# A helical minibinder against a cyclic nucleotide-binding domain-containing protein

The starting design is a 66-residue minibinder that lays two helices against a largely helical, nonpolar surface of its target, a cyclic nucleotide-binding domain-containing protein from Betaproteobacteria. Every structure and outcome described here is computed, and none is measured.

Target sequence: MWILSLLKPDPPLASHFMPGKIHHVPAGCALFEEGDAGDTMYILTHGSAEISSPARAVEPLGPGAIVGELSLVAPGPRPATVKARQDCEFVAVDARSFQDIVRDNPAFALEVMRSLARRLPATPQG

Starting design: SEEEMERFLKKEYEVFEKTKDPEEQYIIAYLYKFAIYYYRLLGDEEKVKEVEKTLKELEEEIKKRQ

A model of the two together, with the target as the first chain:
Amino acid sequence: MWILSLLKPDPPLASHFMPGKIHHVPAGCALFEEGDAGDTMYILTHGSAEISSPARAVEPLGPGAIVGELSLVAPGPRPATVKARQDCEFVAVDARSFQDIVRDNPAFALEVMRSLARRLPATPQG
Amino acid sequence: SEEEMERFLKKEYEVFEKTKDPEEQYIIAYLYKFAIYYYRLLGDEEKVKEVEKTLKELEEEIKKRQ
């Protein structure tokens, strides 16, 4: 959960990242759906959600989960659906916010990349 | 750290060489795009050029496999 600590307000440098980027998604509603246009990454900060696509089984998401990160480096439709199981809060991280966070904490970029890599099918369970 | 990033990218390159799944190939190319972004923010132009060269090779290989 250390990634969530990077998003907390910290005088004086961190205050512009919070709280204006919180995105509330009610239980049963989608944050985004496969095929949607999108340019923003999200971090689940409260609640529980799930991610799915036609090619993959539903994967549960808890606080600290990163979704939508591909939009930061690749234009195109969302490859998956993210849906709230409970009322959720997500922090929206657009390209500018991503750059600002990484500039102050380079480890954030690697954590986003590790999250993306964990969903690779070729990293099989055996 | 840059050392951790280098190890990460090397590992993913090895996965790219072995995989036949187009989704995995695209994801690994995206990881290289993130790495370029990372090195640009750090101001490490030498690593930017190195990673960009590798990304171009990956993208060309993806195109051939399609």
């Amino acid at each position: 959960m250390w990634i969530l600590s990077l998003l907390k307000p910290d005088p004086p440098l961190a205050s512009h990242f919070m709280p204006g980027k919180i995105h509330h998604v009610p239980a049963g509603c989608a944050l985004f759906e496969e095929g949607d246009a999108g340019d923003t990454m999200y971090i689940l900060t409260h609640g529980s959600a799930e991610i799915s696509s036609p090619a993959r089984a539903v994967e549960p998401l808890g606080p600290g989960a990163i979704v939508g990160e591909l939009s930061l480096v690749a234009p195109g439709p969302r490859p998956a659906t993210v849906k709230a199981r409970q009322d959720c809060e997500f922090v929206a991280v657009d390209a500018r916010s991503f750059q600002d966070i990484v500039r102050d904490n380079p480890a954030f970029a690697l954590e986003v990349m590790r999250s993306l890599a964990r969903r690779l099918p070729a990293t099989p369970q055996g | 750290s840059e050392e951790e990033m280098e190890r990460f990218l090397k590992k993913e390159y090895e996965v790219f060489e072995k995989t036949k799944d187009p989704e995995e190939q695209y994801i690994i190319a995206y990881l290289y795009k993130f790495a370029i972004y990372y090195y640009r923010l750090l101001g490490d132009e030498e690593k930017v050029k190195e990673v960009e060269k590798t990304l171009k090779e990956l993208e060309e290989e993806i195109k051939k496999r399609q």

Binder helix 2 supplies most of the interface. Its middle sets L31 and F34 against target M113 and L116, while its far end brings Y37, Y38, L41 and L42 to the target stretch from F98 to A109. Helix 1 adds M5 and F8, which rest on target L110 and M113. Each step makes one mutation in the best design so far.

## The contact face of helix 2

The first step, Y38->R, replaces a binder tyrosine that lies against target P106 and A109. The mutation is computed to be strongly unfavorable and is dropped. No reliable bound arrangement emerges, so the reason can only be inferred: a flat ring probably suits these small nonpolar residues better than a flexible, charged chain does.

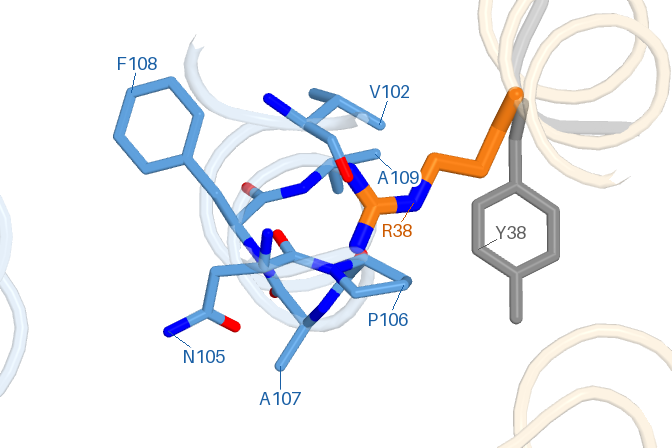
Y38->R, with the variant laid onto the earlier design's pose, showing the old side chain in gray, the new one in orange and target V102, N105, P106, A107, F108 and A109 in blue. In every panel, a dashed line is a polar contact in that particular model; the text goes by what most predictions agree on, which may be fewer bonds.

Binder L31 touches target M113 and L116, and L31->A cuts it back to a methyl group. The variant is a far poorer predicted binder, so leucine stays. The binder can no longer be placed with confidence, perhaps because alanine leaves a gap in the middle of the nonpolar interface.

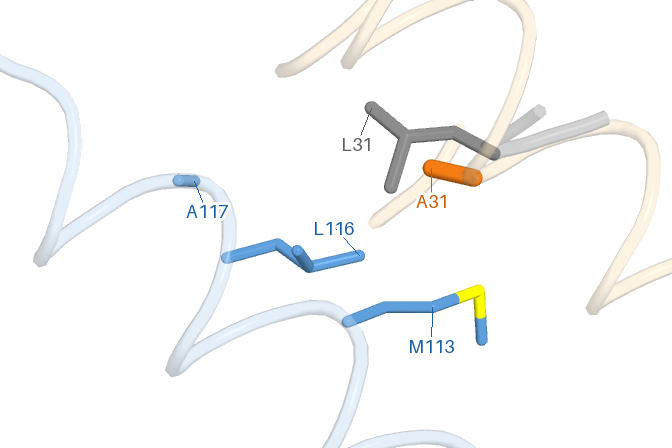
L31->A beside target M113, L116 and A117.

## Helix 1 and the far end of helix 2

E12->Q removes the charge from a binder glutamate that only grazes target A117 and L120. This is predicted to boost binding, and Q12 is carried forward. The glutamine makes equally faint contact, but binder I28 now rests on target L120. A neutral amide may be easier to accommodate than a carboxylate beside this nonpolar patch.

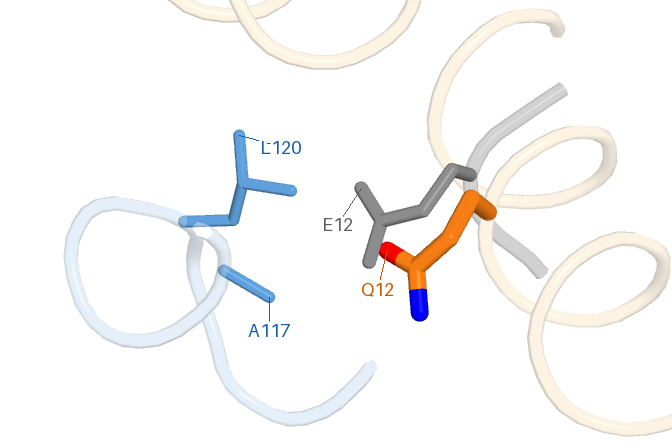
E12->Q near target A117 and L120.

The next step, F8->P, changes a binder ring that spans target L110, M113, R114 and A117. Predicted binding is greatly diminished, and the mutation is discarded. The modelled complex is too uncertain to give contacts. Proline lacks the backbone NH needed for a helical hydrogen bond, so it may distort helix 1 as well as cover less of the target.

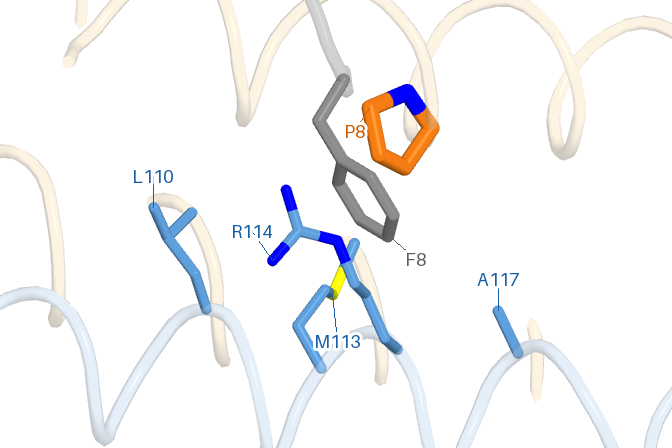
F8->P with target L110, M113, R114 and A117.

Binder Y37 lies against target F98 and Q99 and forms a hydrogen bond with the latter. Y37->S is computed to be highly unfavorable and is not kept. No dependable binding mode is found. Although serine retains a hydroxyl, it probably lacks the nonpolar bulk to cover target F98.

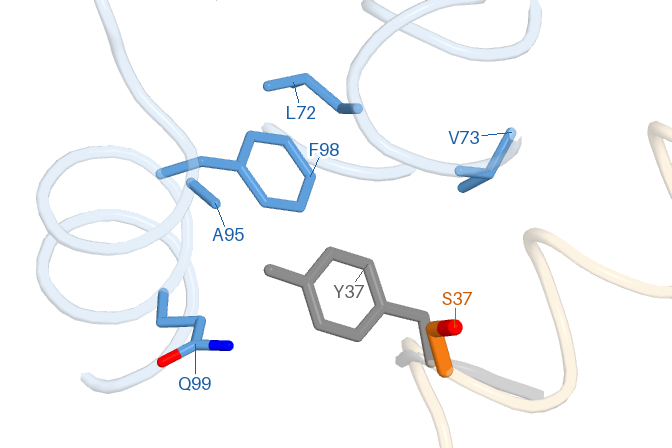
Y37->S among target L72, V73, A95, F98 and Q99.

F8->K puts a lysine where the binder's ring meets target L110, M113, R114 and A117. The result is a much poorer predicted binder, and phenylalanine remains. The variant's position on the target is unresolved. Its positive charge would plausibly be costly to bury among nonpolar residues, especially next to target R114.

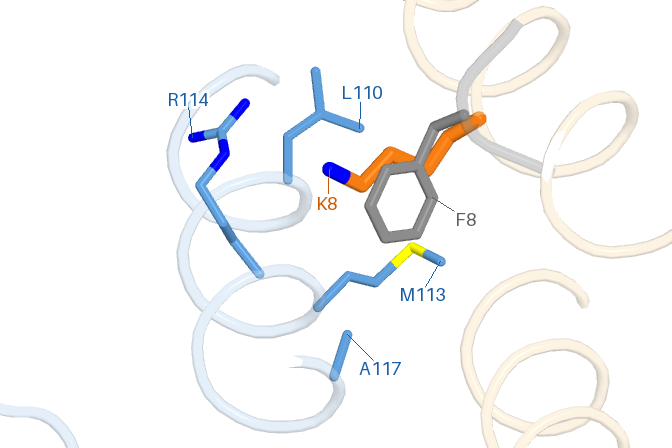
F8->K facing target L110, M113, R114 and A117.

In the best design so far, binder L41 touches target Q99 and V102. L41->I, which moves the side chain's branch point closer to the backbone, is computed to be favorable and is retained alongside Q12. Isoleucine keeps those contacts and also reaches target R103. Because size and polarity hardly change, a better match of shape is the likely cause.

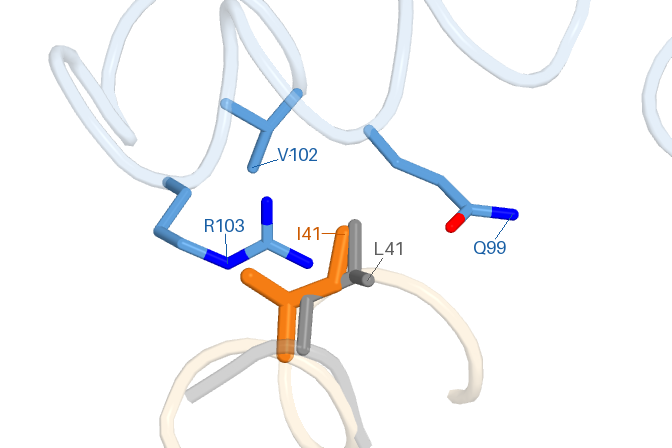
L41->I against target Q99, V102 and R103.

Q12->F places an aromatic ring where the binder's glutamine just brushes target A117 and L120. The mutation is predicted to diminish binding, so Q12 stays. The ring does settle onto both residues, but binder F8 loses its contact with target A117. The neighboring rings may compete for the same space, a reminder that closer contact at one position need not help the whole interface.

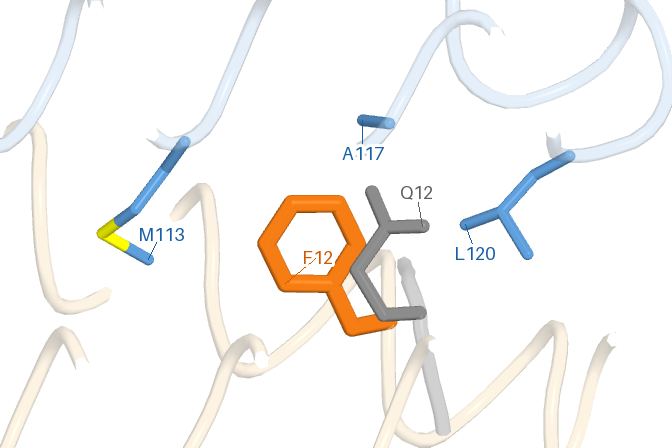
Q12->F with target M113, A117 and L120.

Binder M5 rests on target L110 and M113. With M5->L, the design is a poorer predicted binder, and methionine is kept. Leucine reaches only target M113, while binder F8 parts from target L110 and binder Y30 from target V73. A new hydrogen bond from binder Y37 to the backbone of target A95 apparently does not compensate. The shorter, branched side chain may shift how the whole binder sits.

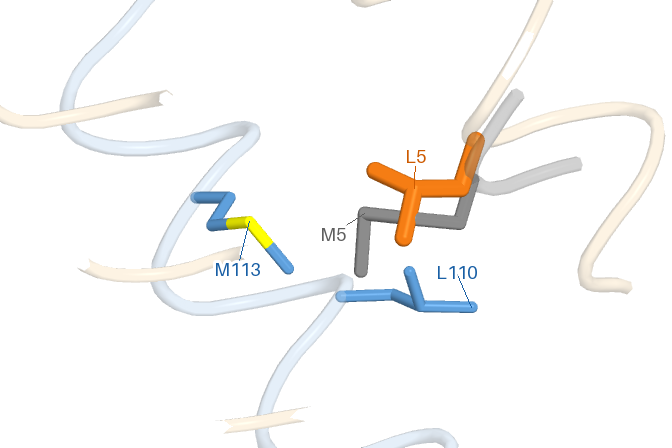
M5->L next to target L110 and M113.

Y37->I exchanges a binder tyrosine, now lying on target V73 and F98, for a smaller aliphatic residue. It is predicted to boost binding and joins Q12 and I41 in the best design so far. Isoleucine touches only target F98, so the contacts alone do not explain the gain. Together with the serine result, it suggests that nonpolar bulk matters more here than a hydroxyl or a ring.

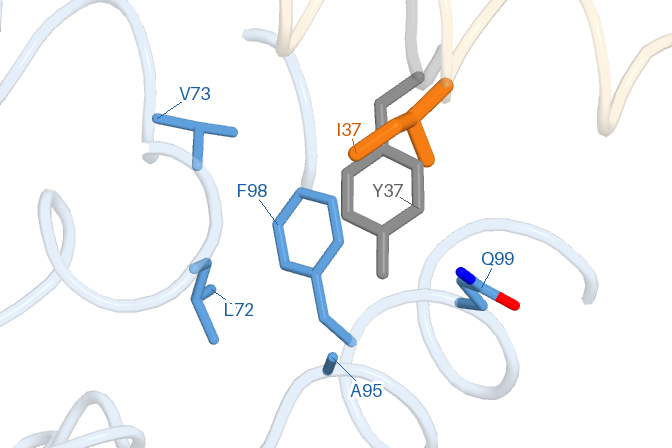
Y37->I among target L72, V73, A95, F98 and Q99.

## The surface around target M113

At this stage binder L31 contacts target M113, L116 and A117. L31->K is computed to be very unfavorable and is set aside. As with alanine, no trustworthy complex is obtained. Lysine has the length that alanine lacks, but it would presumably bury a charge with no partner to balance it.

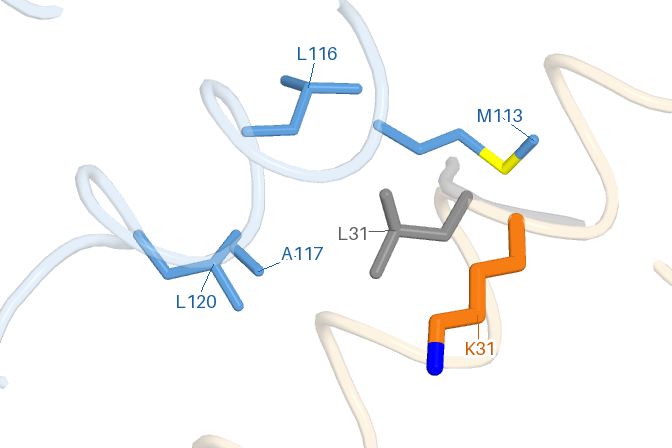
L31->K with target M113, L116, A117 and L120.

F8->L substitutes a smaller nonpolar side chain for the binder ring on target L110, M113, R114 and A117. Predicted binding is essentially unchanged, and the design keeps F8. Leucine contacts only target M113. Covering that methionine with a nonpolar, helix-compatible residue may therefore be much of this position's role.

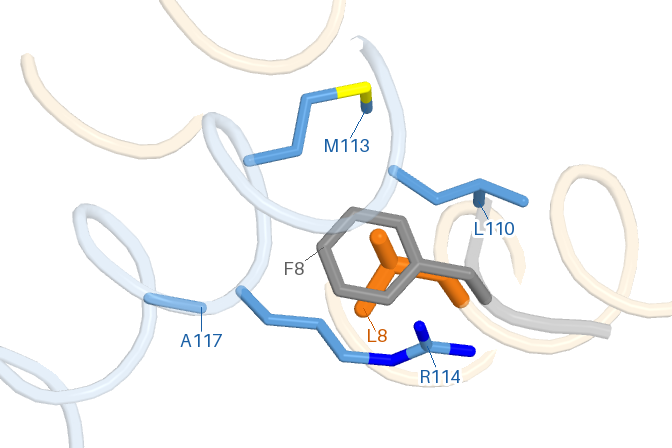
F8->L beside target L110, M113, R114 and A117.

Binder F34 sits in a pocket lined by target E69, L72, V73, F98, V112, M113 and L116. F34->V yields a far poorer predicted binder and is not adopted. Of that lining, valine touches only F98 and M113, and binder L31 also loses target A117. The short side chain most likely leaves much of the pocket empty.

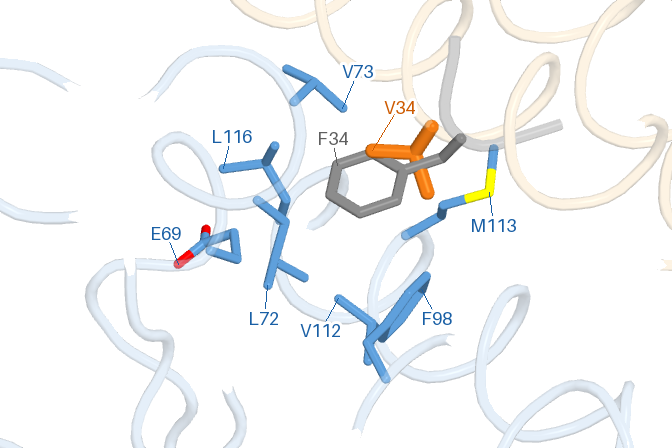
F34->V amid target E69, L72, V73, F98, V112, M113 and L116.

L31->I swaps the binder leucine on target M113, L116 and A117 for its isomer. The mutation is computed to be about neutral, and leucine stays in place. Isoleucine meets the same target residues. Set against alanine and lysine, this implies that the position needs nonpolar volume but tolerates either branching pattern.

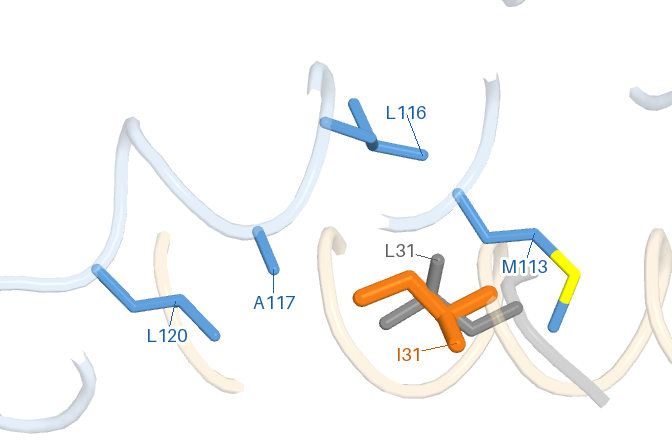
L31->I against target M113, L116, A117 and L120.

Binder A35 makes only glancing contact with target M113, and A35->R introduces a long, charged side chain there. This is predicted to diminish binding sharply, so alanine is retained. Arginine still only skims target M113. Binder Q12 gains contact with target L120, but binder E4 and F8 both lose target L110, and F8 also loses target M113. The added bulk may push the early part of helix 1 off the target.

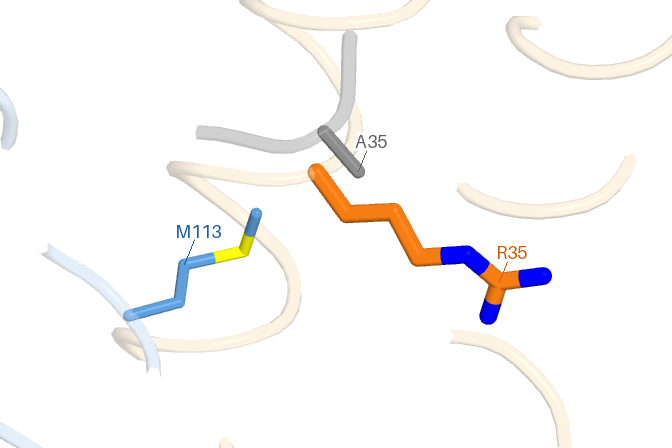
A35->R near target M113.

F8->Q brings a neutral, polar side chain to the binder position that covers target L110, M113, R114 and A117. The variant is a poorer predicted binder and is not carried forward. Glutamine only grazes target L110 and R114 and no longer covers M113. The penalty is milder than for lysine or proline, possibly because glutamine neither adds a charge nor disrupts the helix.

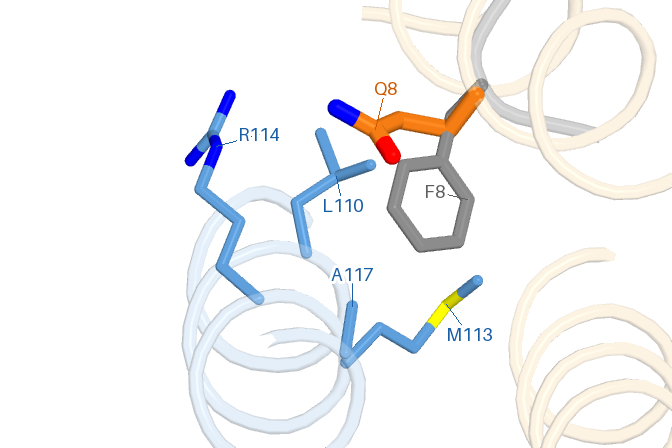
F8->Q with target L110, M113, R114 and A117.

## The interface as a whole

The best design overall combines E12->Q, Y37->I and L41->I. It is a far better predicted binder than the starting design, and its interface is modelled with confidence.

Final design: SEEEMERFLKKQYEVFEKTKDPEEQYIIAYLYKFAIIYYRILGDEEKVKEVEKTLKELEEEIKKRQ

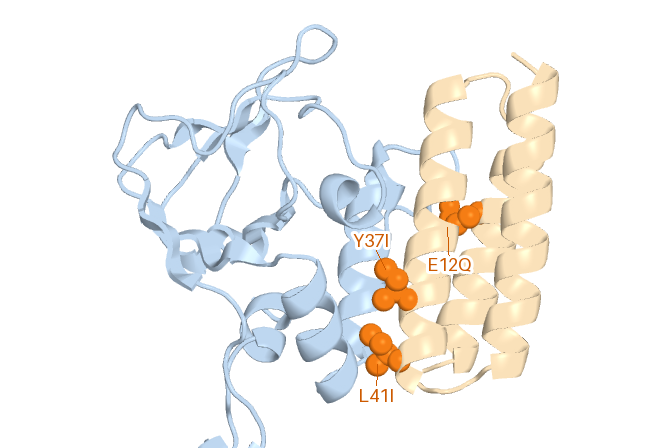
The final complex, with the target in pale blue, the binder in pale orange and the changed side chains Q12, I37 and I41 as orange spheres.

The predictions favor a continuous nonpolar face built around binder positions 34, 31, 38 and 8. Position 34 appears to need a large side chain such as phenylalanine to fill its pocket, and position 31 a leucine or isoleucine against target M113 and L116. Tyrosine suits position 38, over target P106 and A109, while phenylalanine or leucine at position 8 covers target M113.

Around this center, the predictions prefer isoleucine at binder positions 37 and 41, methionine over leucine at 5, and glutamine over glutamate or phenylalanine at 12. They argue against positive charges at binder positions 8, 31, 35 and 38, against proline or a polar side chain at 8, and against side chains too small to fill the space at 31, 34 and 37.